The target was the quinol monooxygenase YgiN from Actinomycetota, or possibly one domain of it.

Target sequence: MHVMIRSKVGAEHVERSLELLREVYAELDRVRPERLRYASYQLDDKVTFVAFAEMDGPEVLRPLEAFQRYRAALDEFCEDPPELTMLDEVGSYGFR

Its site combined a helical stretch with neighbouring strands and a loop, and the binder was a nanobody of 116 residues.

Starting nanobody: EVQLVESGGGLVQAGGSLGLSCSASGLSVGDNDMGWYRQAPGKQREFVARILYDGTTRYADTVKGRFTISRDNAKNTVYLQMNSLKPEDTAVYYCSSSLLGVPQYWGQGTLVTVSS

Predicted starting complex, target first:
């Protein structure tokens, strides 16, 4: 499956959000789950984050403690619930 | 197809209690992260409670100690028990299921009105 996730956090939570995301990517570097591609981006407004995930299902991320901490923090940090969009891949270039 | 149907909303006096139910089809509530959100008139939809696939629960600070989320896997149903209700709890309450910590599916909502 391919998904896009859009999250908008309160300005006072931006630095903590970045810290939690860095912990997620540190955990990914240690665990190195197979069949996962995951990328996170901060938009120019600084408060909006967009992530892309390619995976067979959510079970690849569920057991990751840093991911669970980040997910839990979004409940407090986001004024609106994060948005998930299912994607159909049209193509890709340079993502390795 | 995933469907989430809330029920149990209504009018209740401040200090009272109300139980909400969310009947699910197309997914197992025991294998998914399930949650409740609410939206008051003129406000954004806000997080209320979540029960994770492993049974861990989380609550918004505004409802801690008053609200309890639970599930019955055999009935494929999620519950929100709301006690000590306040007028500010007045909202449309939505059941959700989450993917990667993000609500993916939403119910139609059930209205809870708390009168003083």
């Amino acid at each position: 499956m391919h998904v896009m996730i859009r999250s908008k956090v309160g300005a006072e939570h931006v630095e903590r959000s970045l810290e939690l995301l860095r912990e997620v990517y540190a955990e990914l570097d240690r665990v190195r789950p197979e069949r996962l591609r995951y990328a996170s981006y901060q938009l120019d407004d600084k408060v909006t984050f967009v992530a892309f995930a390619e995976m067979d299902g959510p079970e690849v991320l569920r057991p990751l403690e840093a991911f669970q901490r980040y997910r839990a923090a979004l409940d407090e940090f986001c004024e609106d619930p994060p948005e998930l969009t299912m994607l159909d891949e049209v193509g890709s270039y340079g993502f390795r | 197809e995933v469907q989430l149907v809330e029920s149990g909303g209504g009018l209740v006096q401040a200090g009272g209690s109300l139980g909400l139910s969310c009947s699910a089809s197309g997914l197992s509530v025991g294998d998914n992260d399930m949650g409740w959100y609410r939206q008051a008139p003129g406000k954004q939809r806000e997080f209320v409670a979540r029960i994770l696939y492993d049974g861990t629960t989380r609550y918004a600070d505004t409802v801690k100690g008053r609200f309890t989320i639970s599930r019955d896997n055999a009935k494929n149903t999620v519950y929100l028990q709301m006690n000590s209700l306040k007028p500010e709890d007045t909202a449309v309450y939505y059941c959700s299921s989450s993917l990667l910590g993000v609500p993916q599916y939403w119910g139609q909502g059930t209205l809870v009105t708390v009168s003083s």

All structures and changes in binding described here were computed, and none was measured. Residues are numbered sequentially along each chain, without an antibody numbering scheme.

At the start, the nanobody's CDR3 lay against hydrophobic target residues, including Ile5, Met55, Leu61, Phe67 and Leu84. Its CDR1 and CDR2 met the helical stretch from Arg62 to Asp75, and its framework rested against the loop around Pro81. Each design was made from the best one so far, the incumbent, and compared with it.

The first mutation was Tyr53Trp in CDR2, where the tyrosine lay against the target's Arg62. It was predicted to boost binding, and this design became the incumbent. Tryptophan kept the Arg62 contact and also reached Gln68, probably because its larger ring covered more of the helical surface. Elsewhere, the binder's Leu100 lost contact with Ile5.

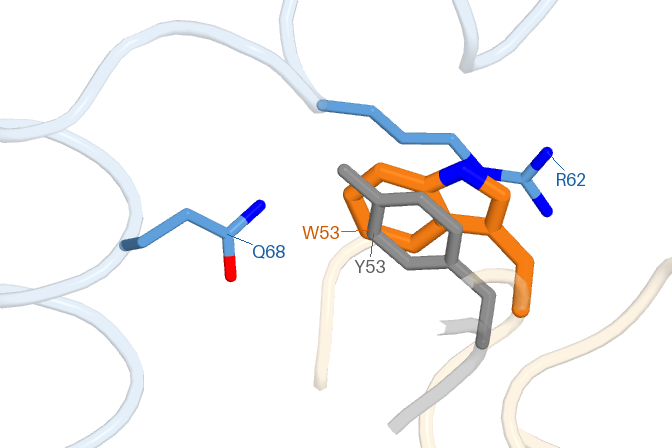
Tyr53Trp beside target Arg62 and Gln68, with the old side chain gray, the new one orange and target residues blue. The close-ups each come from a single predicted structure, whose polar contacts are dashed; the text goes by what most predictions agree on, which may be fewer bonds.

Pro103Ile replaced a CDR3 proline that only grazed the target's Pro81, Pro82 and Leu84. The design was expected to be a much weaker binder. No reliable pose emerged, which suggested that the proline mattered more for the shape of the loop than for its contacts.

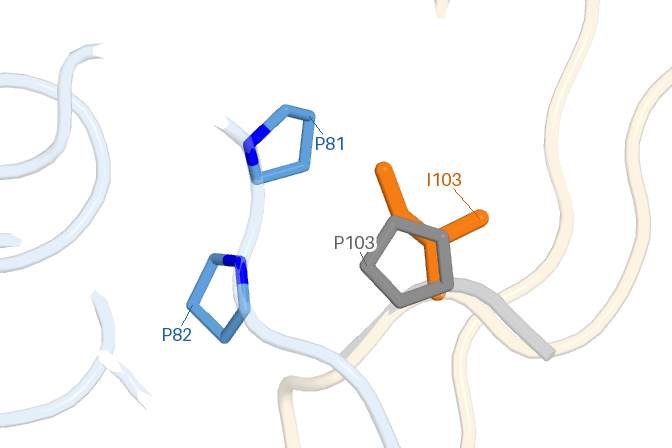
Pro103Ile with target Pro81 and Pro82.

Leu100Gly removed a CDR3 side chain that packed against the target's Met55, Pro58, Leu61 and Phe67. Predicted binding was essentially unchanged, and the incumbent stayed. Glycine made only glancing contacts, while the binder's Leu99 reached Met1 and its Arg58 added a hydrogen bond to the Ala72 backbone. Either the leucine contributed little or such adjustments offset its loss.

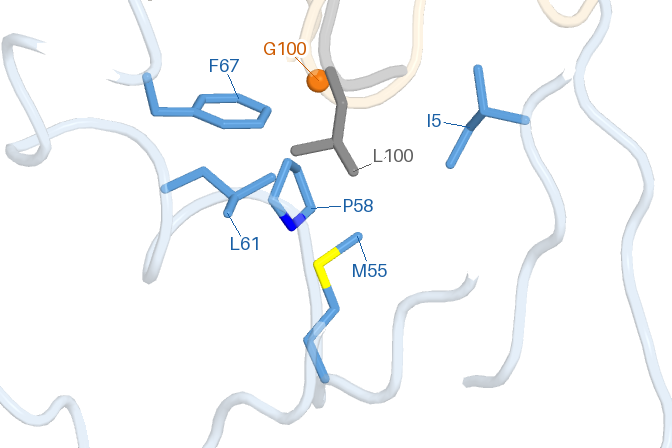
Leu100Gly with target Ile5, Met55, Pro58, Leu61 and Phe67.

The next design combined Arg50Tyr in CDR2 with Val102Ile in CDR3. The arginine formed a salt bridge with the target's Asp75, and the valine touched Ile5, Pro82, Glu83 and Leu84. The pair was predicted to diminish binding sharply, and the complex could not be modelled with confidence. Losing the salt bridge was a plausible cause, but neither mutation was tested alone.

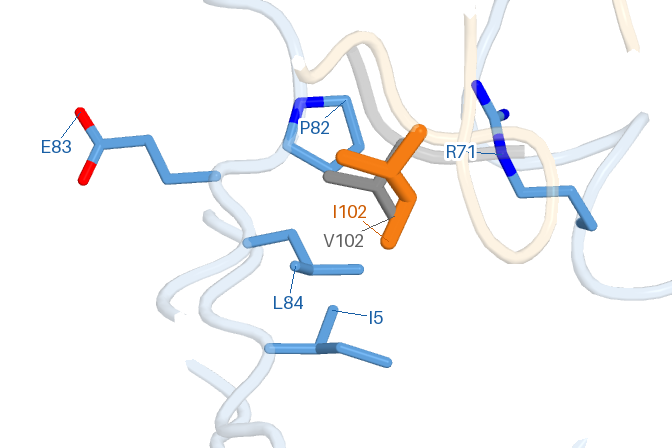
Val102Ile with target Ile5, Arg71, Pro82, Glu83 and Leu84.

Leu52Phe changed a CDR2 residue that just brushed the target's Gln68. The result was a far poorer predicted binder, with no dependable pose. The ring may have lacked room, although the leucine's slight contact did not explain so large an effect.

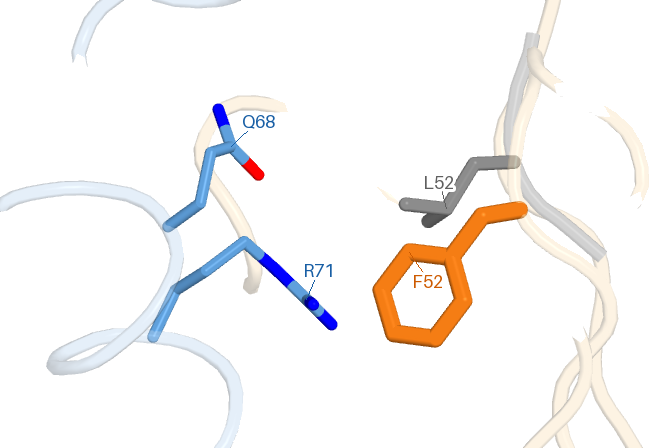
Leu52Phe with target Gln68 and Arg71.

Arg58Met altered a CDR2 arginine that lay against the target's Ala72 and formed a salt bridge with Asp75. This was expected to hurt binding. Methionine only skimmed Arg71 and Asp75, and the likely cost was the missing positive charge.

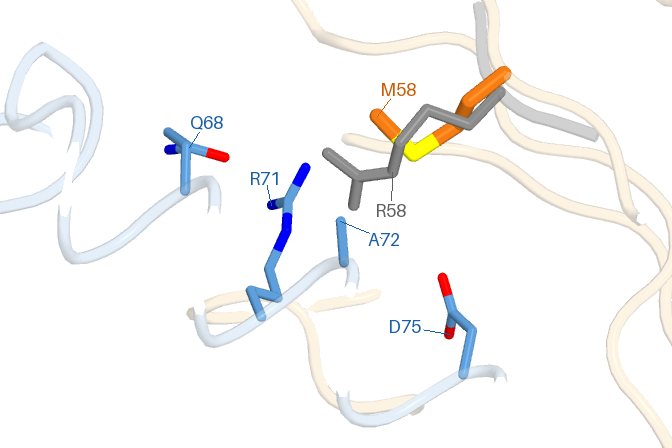
Arg58Met with target Gln68, Arg71, Ala72 and Asp75.

Asn32Glu in CDR1 was then paired with Leu100Ala. The asparagine had scarcely reached the target's Arg62, whereas the leucine sat against Met55, Pro58, Leu61 and Phe67. This design was predicted to bind more tightly and became the incumbent, carrying both mutations forward with Trp53. Ala100 made a backbone hydrogen bond to Arg71, Leu99 reached Met1, and Glu32 had no steady contact. A smaller residue may have let CDR3 settle differently, or the new negative charge may have suited nearby Arg62, but the credit could not be assigned.

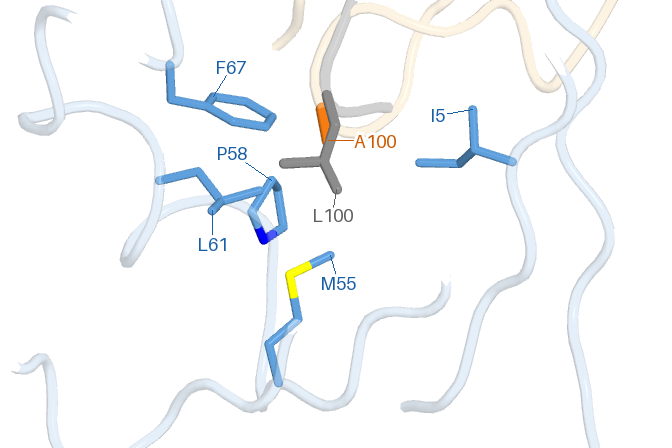
Leu100Ala with target Ile5, Met55, Pro58, Leu61 and Phe67.

Arg58Lys came next, together with Gly101Lys in CDR3. Arg58 now held the target's Ala72 through packing and a hydrogen bond to its backbone, alongside the Asp75 salt bridge, and the Gly101 backbone was hydrogen-bonded to Arg71. The design was expected to be a far weaker binder and gave no trustworthy pose. A lysine at 101 could have crowded the loop or repelled Arg71, though the two changes were not separable here.

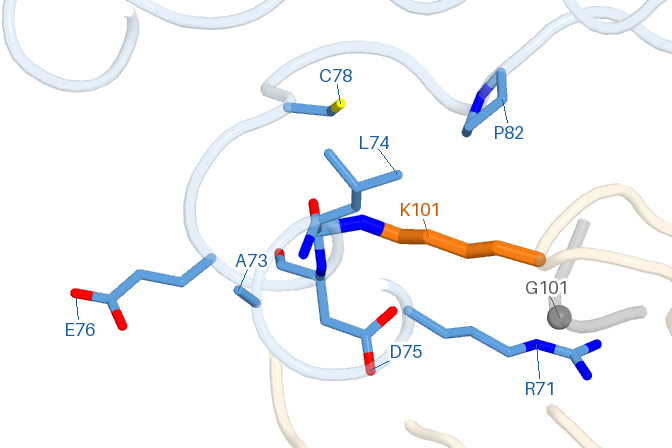
Gly101Lys with target residues including Arg71, Leu74, Asp75 and Pro82.

Asp31Asn in CDR1 and Ala100Phe replaced residues whose backbones were hydrogen-bonded to the target's Arg62 and Arg71, respectively. Together they were predicted to diminish binding. Both bonds survived, and Phe100 packed against Met1, Val3, Ile5, Met55, Pro58, Leu61 and Leu84, while Leu99 lost Met1. The extra packing thus brought no net gain. Strain from the ring or the loss of negative charge near Arg62 may have outweighed it.

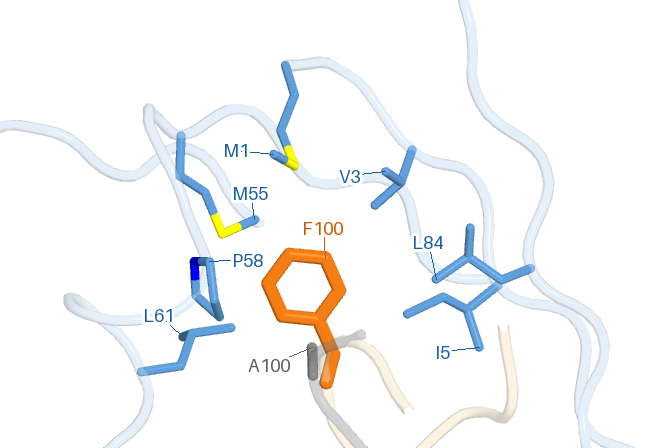
Ala100Phe with target Met1, Val3, Ile5, Met55, Pro58, Leu61 and Leu84.

Pro103Ile was then made in the current incumbent, where the proline still lightly touched the target's Pro81, Pro82 and Leu84. It was again expected to hurt badly, and no convincing pose was found. The intervening mutations had apparently made the loop no more tolerant of isoleucine.

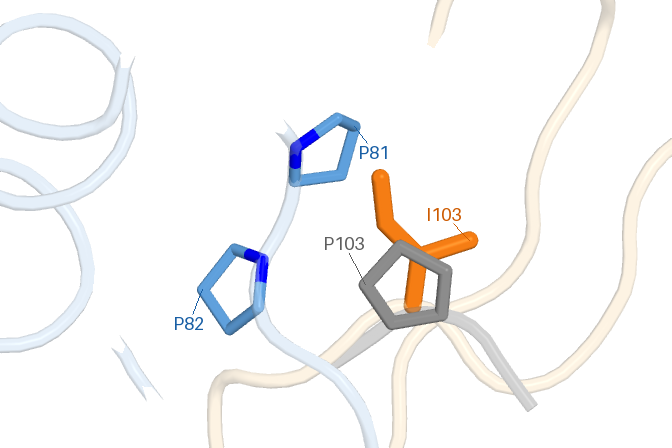
Pro103Ile with target Pro81 and Pro82.

Asp31Gln was combined with Arg58Trp. The aspartate's backbone bonded to the target's Arg62, and the arginine engaged Ala72 and Asp75. The design was predicted to bind much more weakly. Gln31 kept the backbone bond, but Trp58 retained only packing on Ala72, and the binder's Arg45, Trp53 and Leu99 lost contact with Pro81, Gln68 and Met1, respectively. The lost polar interactions at 58 probably contributed, though Gln31 may have too.

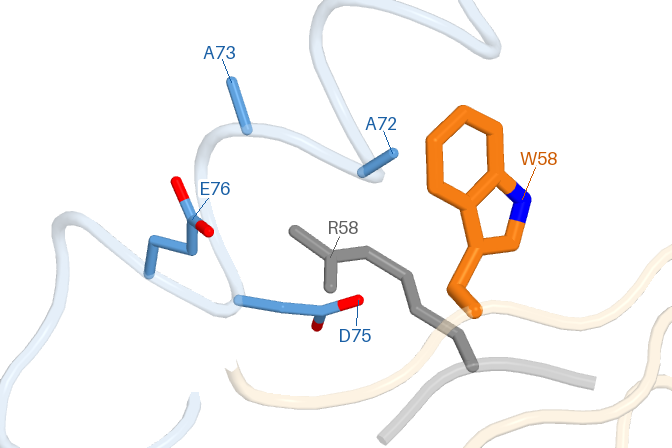
Arg58Trp with target Ala72, Ala73, Asp75 and Glu76.

Arg58Lys was next made alone, at the same contacts with the target's Ala72 and Asp75. It gave a poorer predicted binder. Lysine kept the packing, the hydrogen bond and the salt bridge, so the contacts did not explain the decline. Arginine's broad guanidinium group may simply bridge these partners better. The milder outcome also suggested that Gly101Lys had added to the earlier loss.

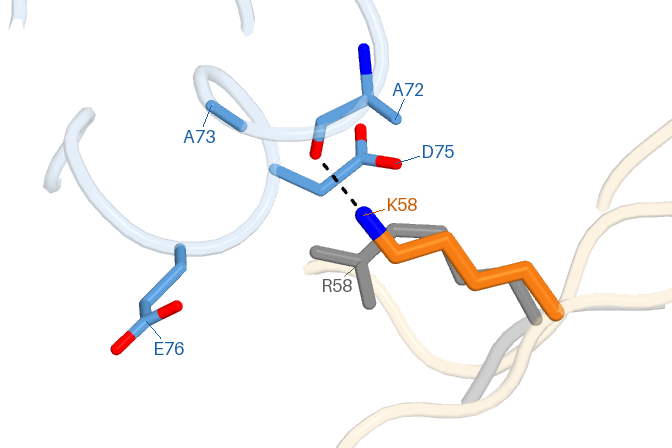
Arg58Lys with target Ala72, Ala73, Asp75 and Glu76.

Another design joined Arg58Ile to Ala100Asp, changing the partner of the target's Ala72 and Asp75 and a residue whose backbone bonded to Arg71. This was predicted to diminish binding greatly, and no pose could be assigned with confidence. Isoleucine cannot form a salt bridge, and aspartate put a charge near a hydrophobic patch, so either could have been responsible.

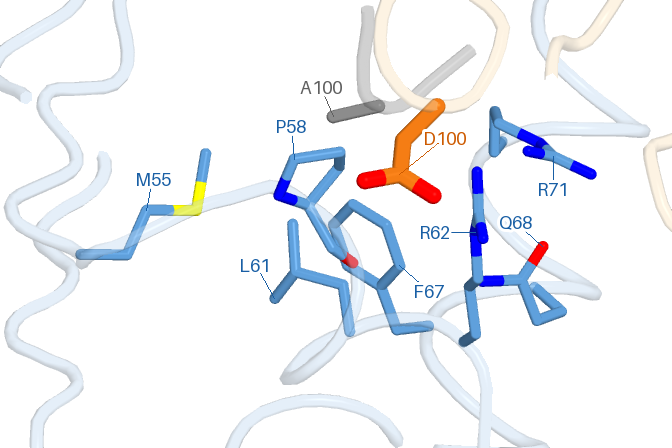
Ala100Asp with target residues including Met55, Pro58, Leu61, Phe67 and Arg71.

Trp53Tyr was paired with Val102Leu. The tryptophan covered the target's Arg62 and Gln68, and the valine touched Ile5, Pro82, Glu83 and Leu84. A much weaker binder was expected from this combination. Tyr53 kept only Arg62, while Leu102 retained Ile5 and Leu84 but turned toward Met55, Pro58 and Leu61. The pose shifted, bringing Ala100 against Pro58, Arg62 and Gln68 and taking Leu99 off Met1 and Leu84. The new packing seemed to come at the expense of CDR3's original seating.

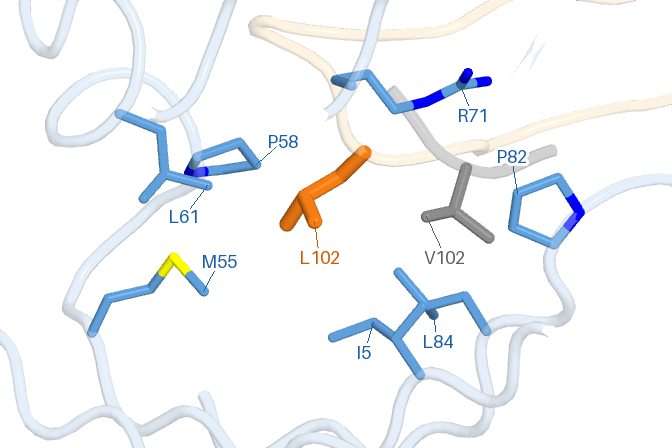
Val102Leu with target Ile5, Met55, Pro58, Leu61, Arg71, Pro82 and Leu84.

Trp53Tyr alone then replaced the ring spanning the target's Arg62 and Gln68. The design was predicted to bind more weakly. Tyrosine reached only Arg62, supporting the value of the larger ring. Since this loss was smaller than the preceding one, Val102Leu had probably done harm of its own.

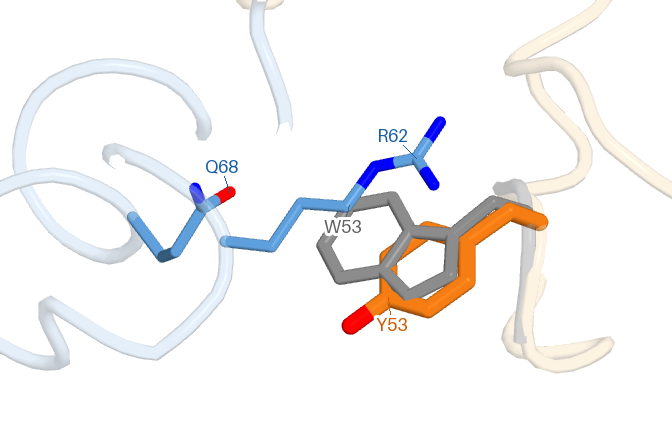
Trp53Tyr with target Arg62 and Gln68.

Arg58Tyr put an aromatic residue where arginine bonded to the target's Ala72 and Asp75. The mutation was expected to hurt. Tyrosine still packed against Ala72 but made neither the hydrogen bond nor the salt bridge, and packing alone appeared insufficient.

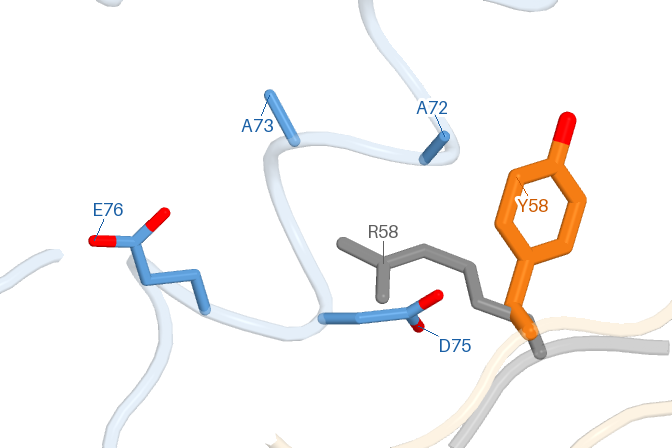
Arg58Tyr with target Ala72, Ala73, Asp75 and Glu76.

Arg58Asn placed a short polar side chain opposite the same target residues, Ala72 and Asp75. This yielded a much poorer predicted binder. Asparagine made no lasting contact, presumably because it lacked both reach and charge.

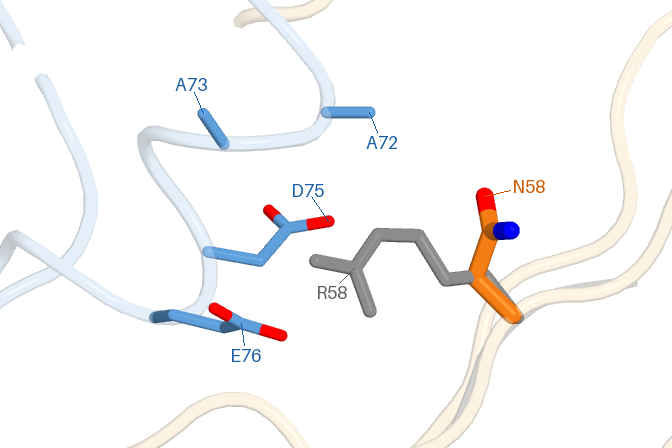
Arg58Asn with target Ala72, Ala73, Asp75 and Glu76.

Pro103Gly removed the ring that lay lightly against the target's Pro81, Pro82 and Leu84. It was predicted to diminish binding. Glycine still grazed Pro82 and Leu84, while the binder's Val102 lost Glu83 and its Gln44 gained Glu79. With both a smaller and a bulkier replacement disfavoured, proline's restraint of the backbone was the likeliest explanation.

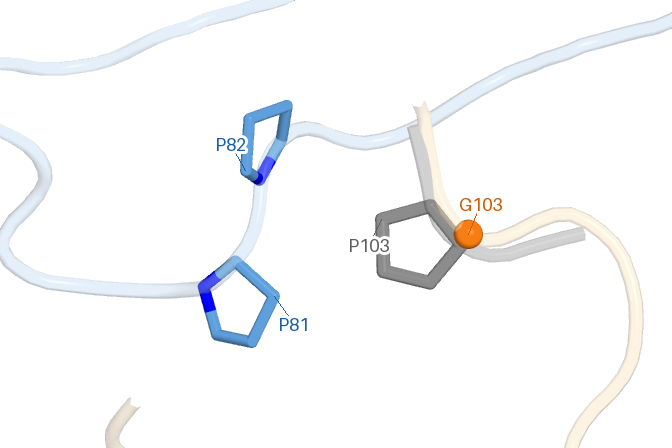
Pro103Gly with target Pro81 and Pro82.

Val102Phe enlarged the side chain that touched the target's Ile5, Pro82, Glu83 and Leu84. This design was predicted to bind far more tightly and became the incumbent. Phenylalanine kept Ile5, Pro82 and Leu84, gave up Glu83, and reached Phe67 and Arg71. The binder's Glu32 now formed a salt bridge with Arg62, Arg50 packed on Arg71 and Pro103 on Pro82, although Leu99 lost Met1. The flat ring probably filled the space between strands and helix in a way that leucine had not.

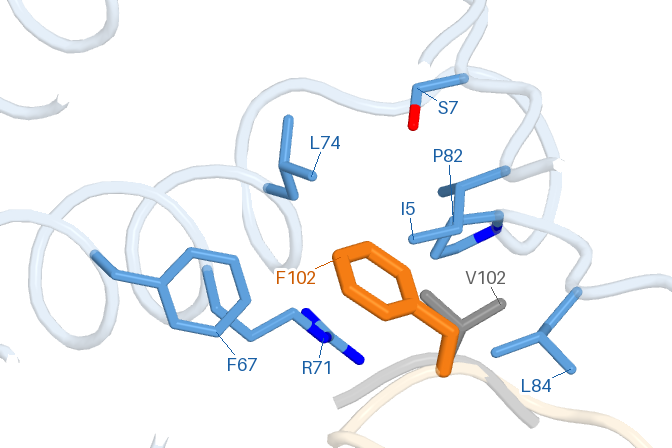
Val102Phe with target Ile5, Ser7, Phe67, Arg71, Leu74, Pro82 and Leu84.

This was the best design overall. It carried Asn32Glu, Tyr53Trp, Leu100Ala and Val102Phe, had a confidently modelled interface, and was a far better predicted binder than the starting nanobody.

Final nanobody: EVQLVESGGGLVQAGGSLGLSCSASGLSVGDEDMGWYRQAPGKQREFVARILWDGTTRYADTVKGRFTISRDNAKNTVYLQMNSLKPEDTAVYYCSSSLAGFPQYWGQGTLVTVSS

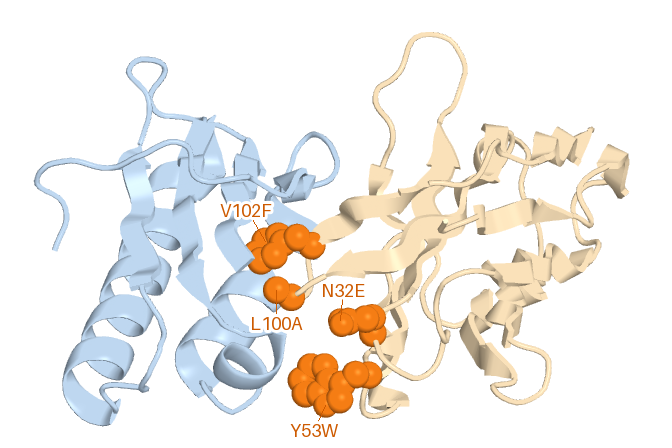
The final complex, with the target pale blue, the binder pale orange and the side chains that differ from the start as orange spheres.

Against this target, the predictions favoured phenylalanine at binder position 102, set among the target's Ile5, Phe67, Arg71, Pro82 and Leu84. Around it, they favoured retaining Pro103, whose backbone bonded to that of Leu84 in the final model, and Gly101, whose backbone bonded to Arg71. Position 100 tolerated a small residue, and filling the hydrophobic patch from there showed no benefit. Leu99 and the framework residues around the target's Pro81 supplied further packing but were never varied.

Along the helices, the predictions favoured arginine at 58 for the target's Ala72 and Asp75, with even lysine falling short, and tryptophan at 53 against Arg62. The best design also had Arg50 paired with Asp75 and acidic residues at 31 and 32 near Arg62, though these were only changed in combinations. The changes to avoid were replacing Arg58 or Pro103, putting phenylalanine at 52 and, less certainly, placing leucine at 102 or a charge at 100 or 101.